# Editing a nanobody against a HicA family toxin

A histidine on one strand of the target is the landmark of this site, touched by side chains from both CDR1 and CDR2 of the starting nanobody. Nearby lie a glycine-rich loop, two loop lysines and a helical stretch carrying two tyrosines and an arginine. The target is a HicA family toxin from a type II toxin-antitoxin system of Campylobacterota, possibly just one domain of it.

Target sequence: MSKKEKLLQAMKNNPKDVRFEDLKKLLISHGYQVNNTGGSHWVFRKDGCSDEVIPYKKPVKAYYVIRALKSLGVYDEE

Starting nanobody: QVQLQESGGGLVQPGGSLRLSCAASGDISKIEMMGWYRQSPGKQRELVATIDDDGDASHVYSVKGRFTISRENAKNAWYLQMNSLKPEDTGVYYCHAQLIFSPSSWGQGTQVTVSS

Predicted starting complex, target first:
């Protein structure tokens, strides 16, 4: 299992214990571009997808993680 | 699920001020992040400012010190105070709600024109 796949699986297993830096890497690895906004809220943008705006927090709140995973098509809410 | 209605746009001279308002209705408890975007003719819609559900605000470099996003929980309303306006700030301003487990919602936009 690749580092990317291991990271993804860890986030799916425990979305409330996710570091911002790890979520950022995952989104970038799936083709999102990140913009430095000048503040603590980071914008992730990919053509054909809605923006993901994620506050820098330690840890990232679980619902931001879950929303990001859904945008990647790798999360089931069930 | 969430409906957004902007107001407060208009024509103003350079150096002037405007306050935009965004009223939200519907499933408001699902809002994780509110934001203001703007779009100038021929350009992509760009982020201006955001405020999260903890009340922490973030402003992009080009408006920092001039624009302030805020919220009024009692009225389910969000605001963008725009001071020291420049012609470059001209565009359609959109209120945006990023929702928990749902697609984002957009308002219809309000025109801001900064011109002599």
């Amino acid at each position: 299992m690749s580092k990317k796949e291991k990271l993804l699986q860890a986030m799916k297993n425990n979305p409330k214990d996710v570091r911002f830096e790890d979520l950022k890497k995952l989104l970038i690895s799936h083709g999102y571009q990140v913009n430095n906004t000048g503040g603590s809220h980071w914008v992730f943008r990919k053509d054909g997808c809605s923006d993901e705006v994620i506050p820098y927090k330690k840890p990232v709140k679980a619902y931001y993680v879950i929303r990001a995973l859904k945008s990647l098509g790798v999360y089931d809410e069930e | 699920q969430v409906q957004l209605q902007e107001s407060g746009g208009g024509l103003v001279q350079p150096g002037g001020s405007l306050r935009l308002s965004c009223a939200a209705s519907g499933d408001i408890s699902k809002i994780e992040m509110m934001g203001w975007y703007r779009q100038s003719p021929g350009k992509q819609r760009e982020l201006v400012a955001t405020i999260d559900d903890d009340g922490d605000a973030s402003h992009v470099y080009s408006v920092k010190g001039r624009f302030t996003i805020s919220r009024e929980n009692a009225k389910n309303a969000w605001y963008l105070q725009m001071n020291s306006l420049k012609p470059e700030d001209t565009g359609v301003y959109y209120c945006h709600a990023q929702l928990i487990f749902s697609p984002s919602s957009w308002g219809q936009g309000t025109q801001v024109t900064v011109s002599s």

All structures and outcomes here come from comparing computed models of the interface, and none was measured. Numbering runs sequentially along each chain, with no antibody scheme. Edits are always to the binder, and each step is compared with the current lead, the best design so far.

## Step 1: L99N+F101Y

L99N+F101Y, in CDR3, is predicted to be neutral, so the current lead stays. Residue 99 bonds to target R67 through its backbone, which asparagine also does. Y101 still rests against target I66 but trades K70 for Y63.

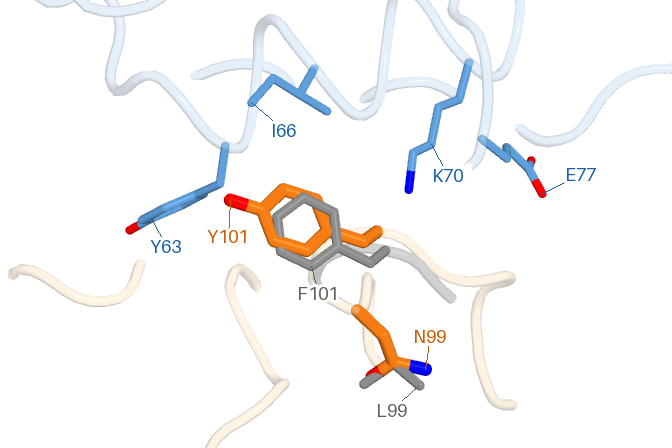
L99N+F101Y near target Y63, I66 and K70, with old side chains in gray, new ones in orange and target residues in blue. Dashes in these pictures mark polar contacts in a single prediction; some don't hold up in repeat predictions, and the text doesn't count them.

## Step 2: S58I+I100W

With S58I+I100W, the modelled interface deteriorates sharply. S58 in CDR2 hydrogen-bonds to the backbone of target S40 and H41, the landmark histidine, while I100 lies against target Y63. The variant cannot be placed reliably. Isoleucine has no hydroxyl for those bonds, though the bulky tryptophan could also be responsible.

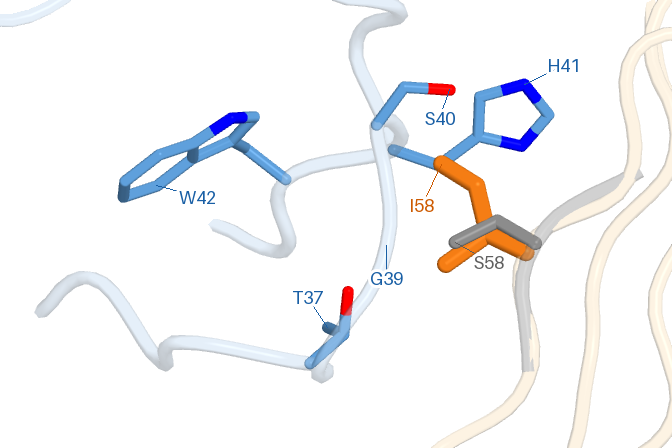
S58I laid onto the earlier design's pose, beside target G39, S40 and H41.

## Step 3: I100K

Predicted affinity rises with I100K, which becomes the current lead. Lysine leans on target Y63 as isoleucine does, and binder F101 now reaches that ring too. The flexible side chain may leave its neighbour more room to pack.

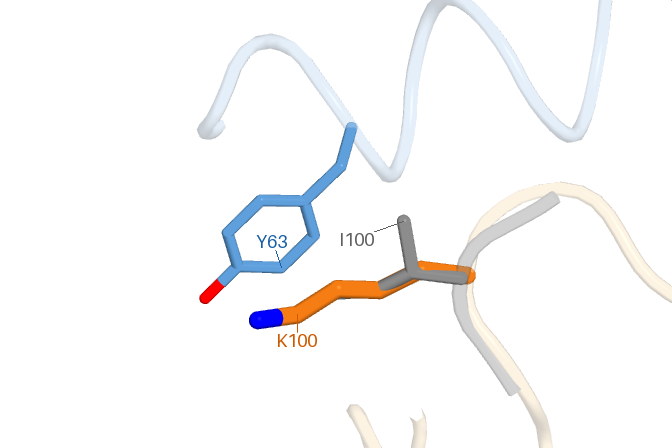
I100K beside target Y63.

## Step 4: T50K+D52E

T50K+D52E is predicted to destabilize the complex severely. In the current lead, both CDR2 residues touch and hydrogen-bond to target H41, and D52 also pairs with target K57. No dependable binding mode emerges, perhaps because two longer side chains crowd the histidine.

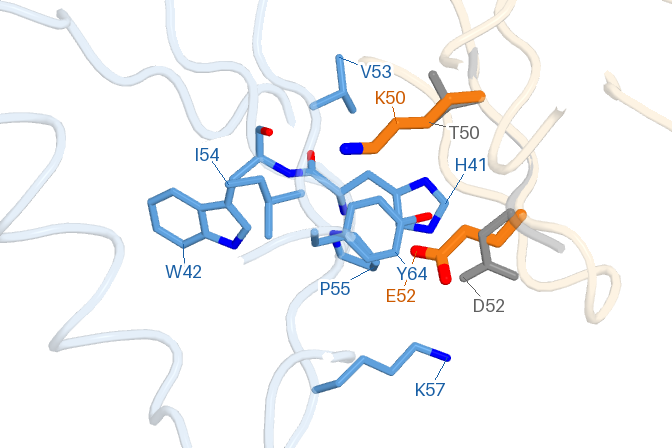
T50K+D52E overlaid on the earlier pose, near target H41, V53 and K57.

## Step 5: D52S+S58G

D52S+S58G is expected to reduce affinity greatly. It removes the carboxylate that engages target H41 and K57, along with the hydroxyl that holds the backbone of target S40 and H41. The variant's position is uncertain, so blaming these polar losses is an inference.

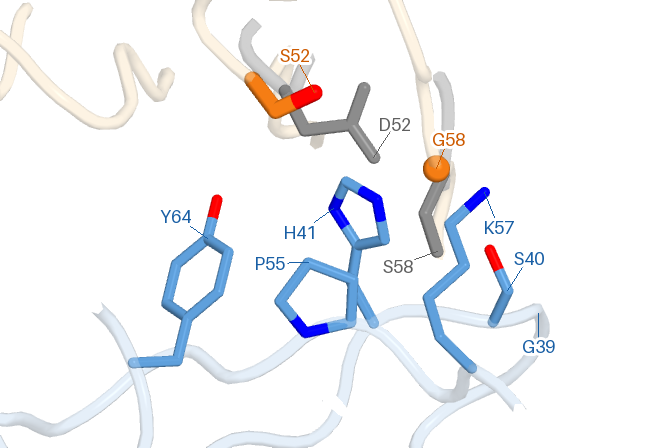
D52S+S58G with target S40, H41 and K57.

## Step 6: S58D+S102Q

The modelled interface improves with S58D+S102Q, and both edits carry forward. D58 keeps the serine's contacts, adds a hydrogen bond to target T37 and nestles against G39. Q102 retains the backbone bond to target R67.

Elsewhere, binder D52 loses its salt bridge to target K57, and binder Y61 and K64 lose bonds to the glycine-rich loop. A carboxylate suits backbone NH groups, which could explain the net gain, but neither edit is tested alone.

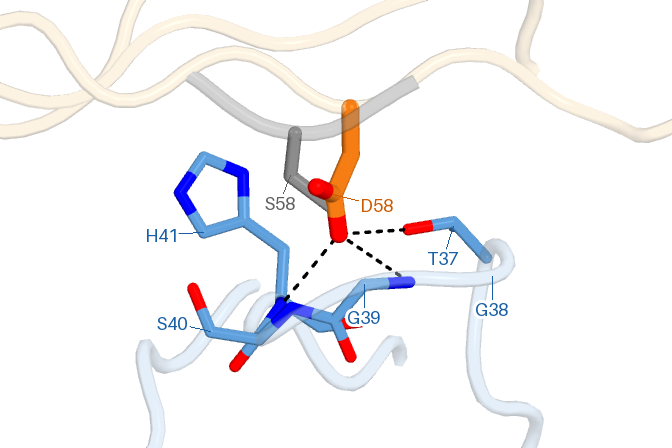
S58D against target T37, G38, G39, S40 and H41.

## Step 7: D54S+L99P

Predicted affinity falls steeply with D54S+L99P. D54 bridges target K57 and K61, whereas serine finds no lasting partner. P99 keeps the backbone bond to target R67, yet binder E32 loses its salt bridge there and binder D52 leaves target H41. Two hydrogen bonds gained elsewhere do not compensate. Lost charge and a stiffened CDR3 are both plausible causes.

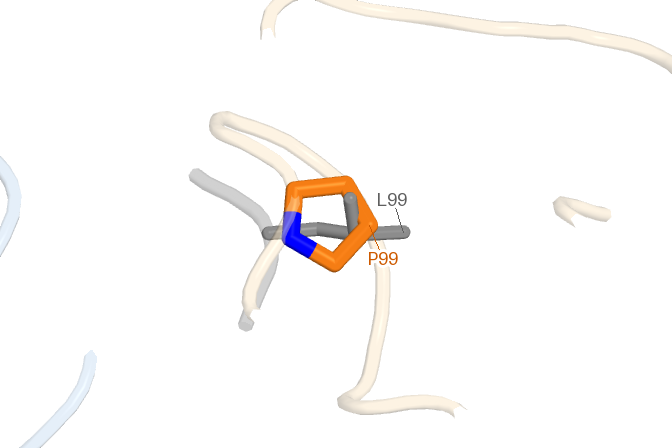
L99P, with no target residue close enough to be drawn.

## Step 8: D52S+S104G

D52S+S104G is predicted to be strongly deleterious. S52 only grazes target H41, where aspartate packs and bonds, and G104 gives up the hydrogen bond to target R67. Binder Y61 and K64 regain their loop bonds, while binder Y37 and F101 each lose a bond. The smaller residues seem unable to reach their partners.

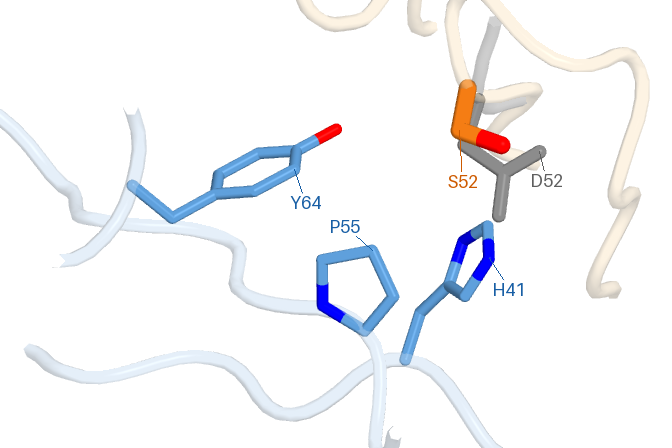
D52S near target H41, P55 and Y64.

## Step 9: D53Y+D56S

The modelled interface deteriorates badly with D53Y+D56S. Y53 merely brushes target Y63, replacing a hydrogen bond to it and a salt bridge to target K61. S56 keeps its backbone bond to target H41 but loses target K57, as does binder D54. The lysine pair appears to need acidic partners.

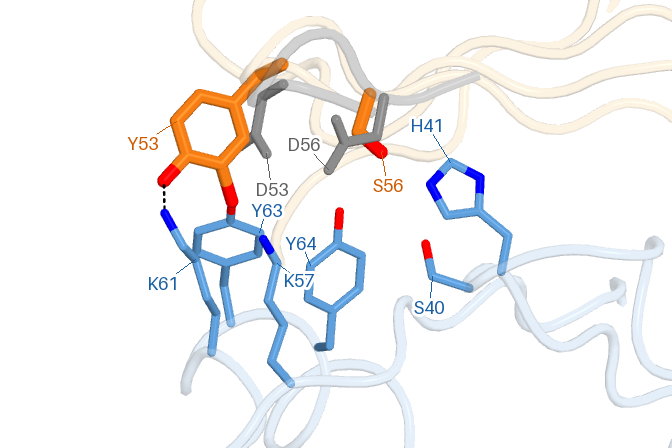
D53Y+D56S with target H41, K57, K61 and Y63.

## Step 10: D54W+F101V

For D54W+F101V, predicted affinity falls dramatically. Tryptophan cannot reproduce the salt bridges to target K57 and K61, and valine offers target Y63 and I66 less surface than phenylalanine. The model settles on no trustworthy arrangement, and either edit could be at fault.

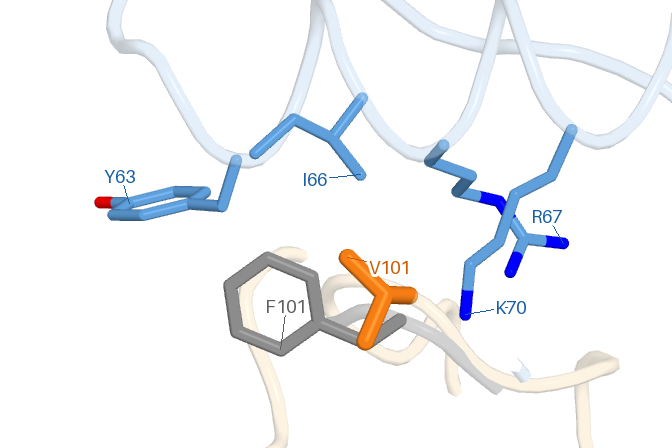
F101V superposed on the earlier pose, near target Y63, I66 and K70.

## Step 11: E32D+F101L

E32D+F101L is expected to reduce affinity. In CDR1, D32 preserves the contacts with target Y63, Y64 and R67 and adds a hydrogen bond to Y64. L101, however, hardly reaches the target helix that phenylalanine covers, and binder M33, Y37 and Q102 each shed a contact. Looser packing may outweigh the added bond.

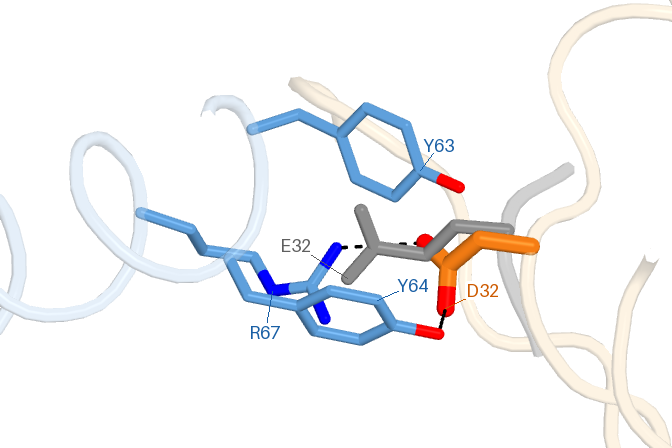
E32D beside target Y63, Y64 and R67.

## Step 12: D53S+A57W

D53S+A57W is predicted to destabilize the complex considerably. S53 turns the salt bridge with target K61 into a hydrogen bond and loses the bond to Y63. W57, like alanine, scarcely meets target H41. Binder D52 regains target K57, but apparently this cannot offset the missing charge or the added bulk.

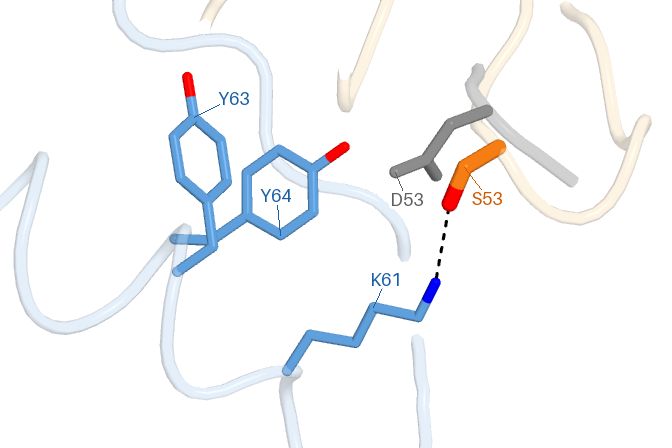
D53S near target K61, Y63 and Y64.

## Step 13: E32P+D52N

A large fall in predicted affinity follows E32P+D52N. P32 keeps target Y63 but loses Y64 and R67. N52 still lies on target H41 without the hydrogen bond, and binder F101 lifts off target Y63 and I66. Proline may distort CDR1, and a neutral amide may be a poorer partner for the histidine.

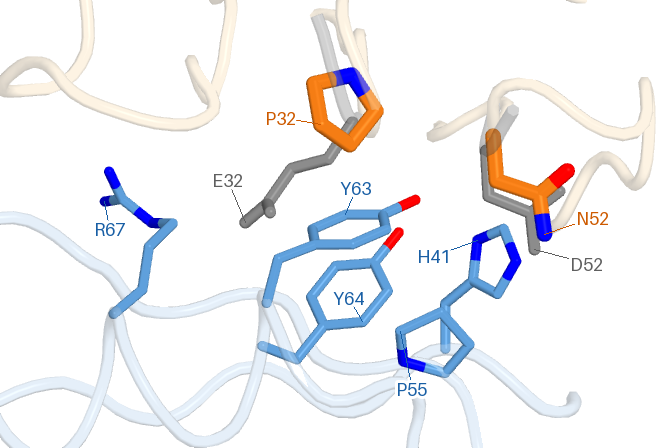
E32P+D52N with target H41, Y63, Y64 and R67.

## Step 14: D52Y+F101W

D52Y+F101W is predicted to be highly deleterious. Larger rings replace both the aspartate bonded to target H41 and the phenylalanine on target Y63 and I66. Crowding is a reasonable guess, but the modelled complex is too uncertain to show it.

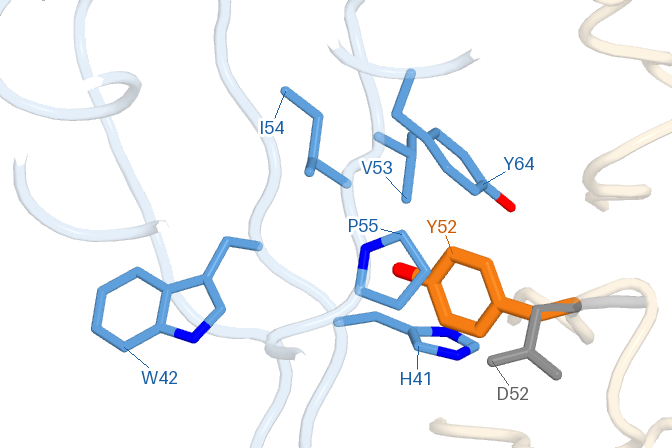
D52Y placed on the earlier pose, among target H41, V53, P55 and Y64.

## Step 15: D58L

D58L alone is expected to reduce affinity drastically. Leucine is close to aspartate in size, but its side chain cannot hydrogen-bond to target T37 or the backbone of S40 and H41, and no convincing placement remains. This suggests a need for a polar group, consistent with the earlier isoleucine and glycine variants.

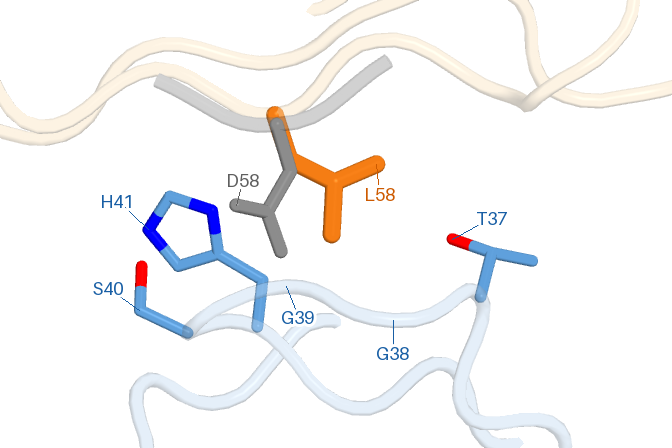
D58L beside target T37, G39, S40 and H41.

## Step 16: E32A+M33I

E32A+M33I is predicted to stabilize the complex and becomes the current lead. A32 stays against target Y63 and Y64, without the salt bridge to R67 or, in this model, the backbone bond to Y64. I33 leaves target H41 but still covers V53, P55 and Y64.

Binder H59 and Y61 gain bonds to target T37 as D58 loses its own. Compact side chains may seat CDR1 better, though the contacts do not clearly explain the gain.

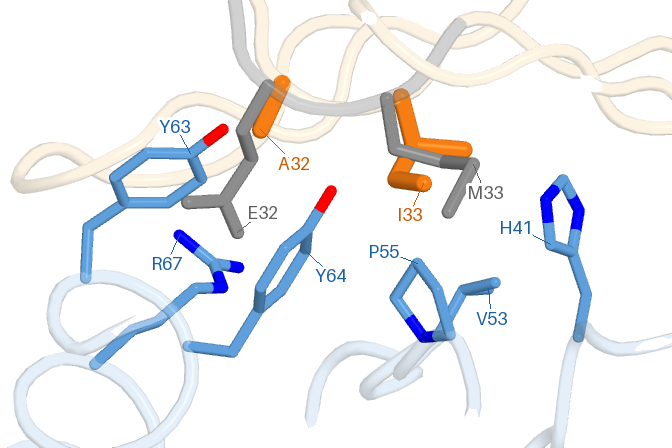
E32A+M33I near target V53, P55, Y63, Y64 and R67.

## Step 17: D52Y+D56S

With D52Y+D56S, the modelled interface deteriorates severely. D52 fits against target H41 and P55, and D56 pairs with target K57. The variant has no reliable orientation, plausibly because it loses two charges while putting a ring into a snug position.

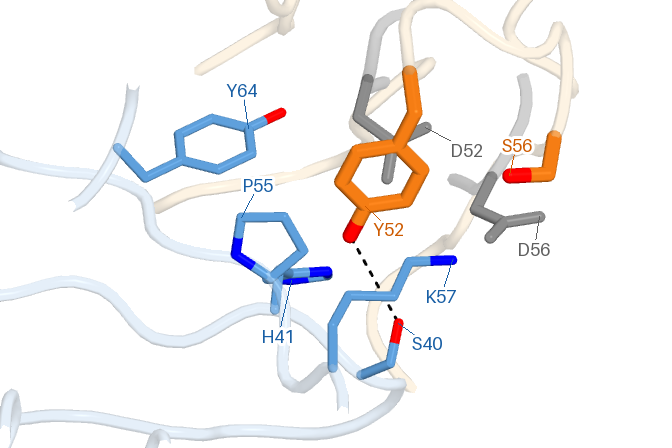
D52Y+D56S with target H41, P55 and K57.

## Step 18: I51E+P103G

I51E+P103G is expected to enhance affinity, and both edits are kept. Residue 51 has almost no contact with target H41 before or after. G103 makes a backbone bond to target R67, which proline only skims. Binder Q102 and S104 release that arginine, and Q102 settles against target K70. Glycine's flexibility may let CDR3 rearrange, although E51 could contribute as well.

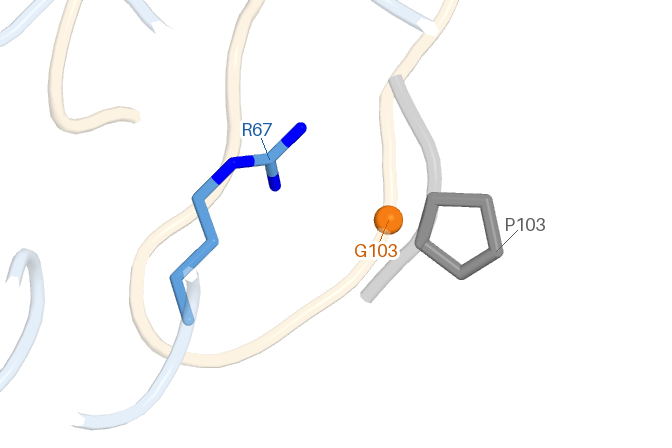
P103G beside target R67.

## The final design

The design from step 18 is the best overall, with a confidently modelled interface that improves greatly on the start. It carries E32A+M33I+I51E+S58D+I100K+S102Q+P103G.

Final sequence: QVQLQESGGGLVQPGGSLRLSCAASGDISKIAIMGWYRQSPGKQRELVATEDDDGDADHVYSVKGRFTISRENAKNAWYLQMNSLKPEDTGVYYCHAQLKFQGSSWGQGTQVTVSS

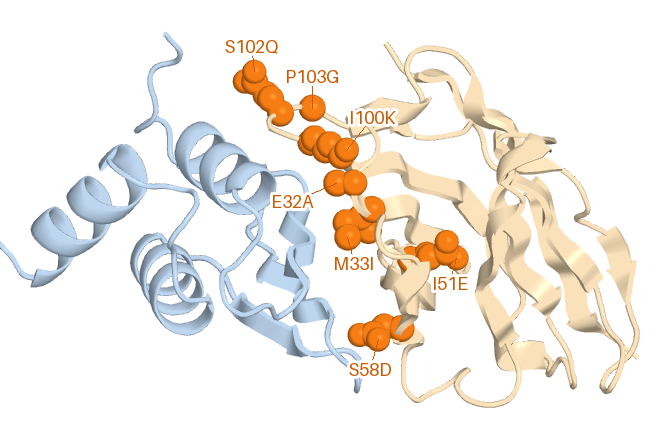
The whole final complex, with the target in pale blue, the binder in pale orange and side chains that differ from the start as orange spheres.

## What this target wants from a binder

The predictions favor a CDR2 of short, polar, mostly acidic side chains. Binder T50 and D52 hydrogen-bond to target H41, while D53, D54 and D56 pair with target K57 and K61. Every variant that replaces one of these fares far worse, though always with two edits at once. Binder position 58 favors a small hydrogen-bonding group for the target's glycine-rich loop, such as aspartate or serine.

In CDR1, the models favor compact nonpolar residues, A32 and I33 together, against target V53, P55, Y63 and Y64. A salt bridge from position 32 appears dispensable.

In CDR3, they favor lysine at 100 on target Y63, and phenylalanine or perhaps tyrosine at 101 on target Y63 and I66. Backbone bonds from binder 99 and 103 hold target R67, while Q98 bonds to the backbone of target V53. Framework Y37, L47 and V60 meet target D51, V43 and T37 respectively, but like Q98 they are untested.

The predictions argue against stripping acids from CDR2, changing the size or charge of residue 52, placing a hydrophobic side chain at 58 or giving up the ring at 101.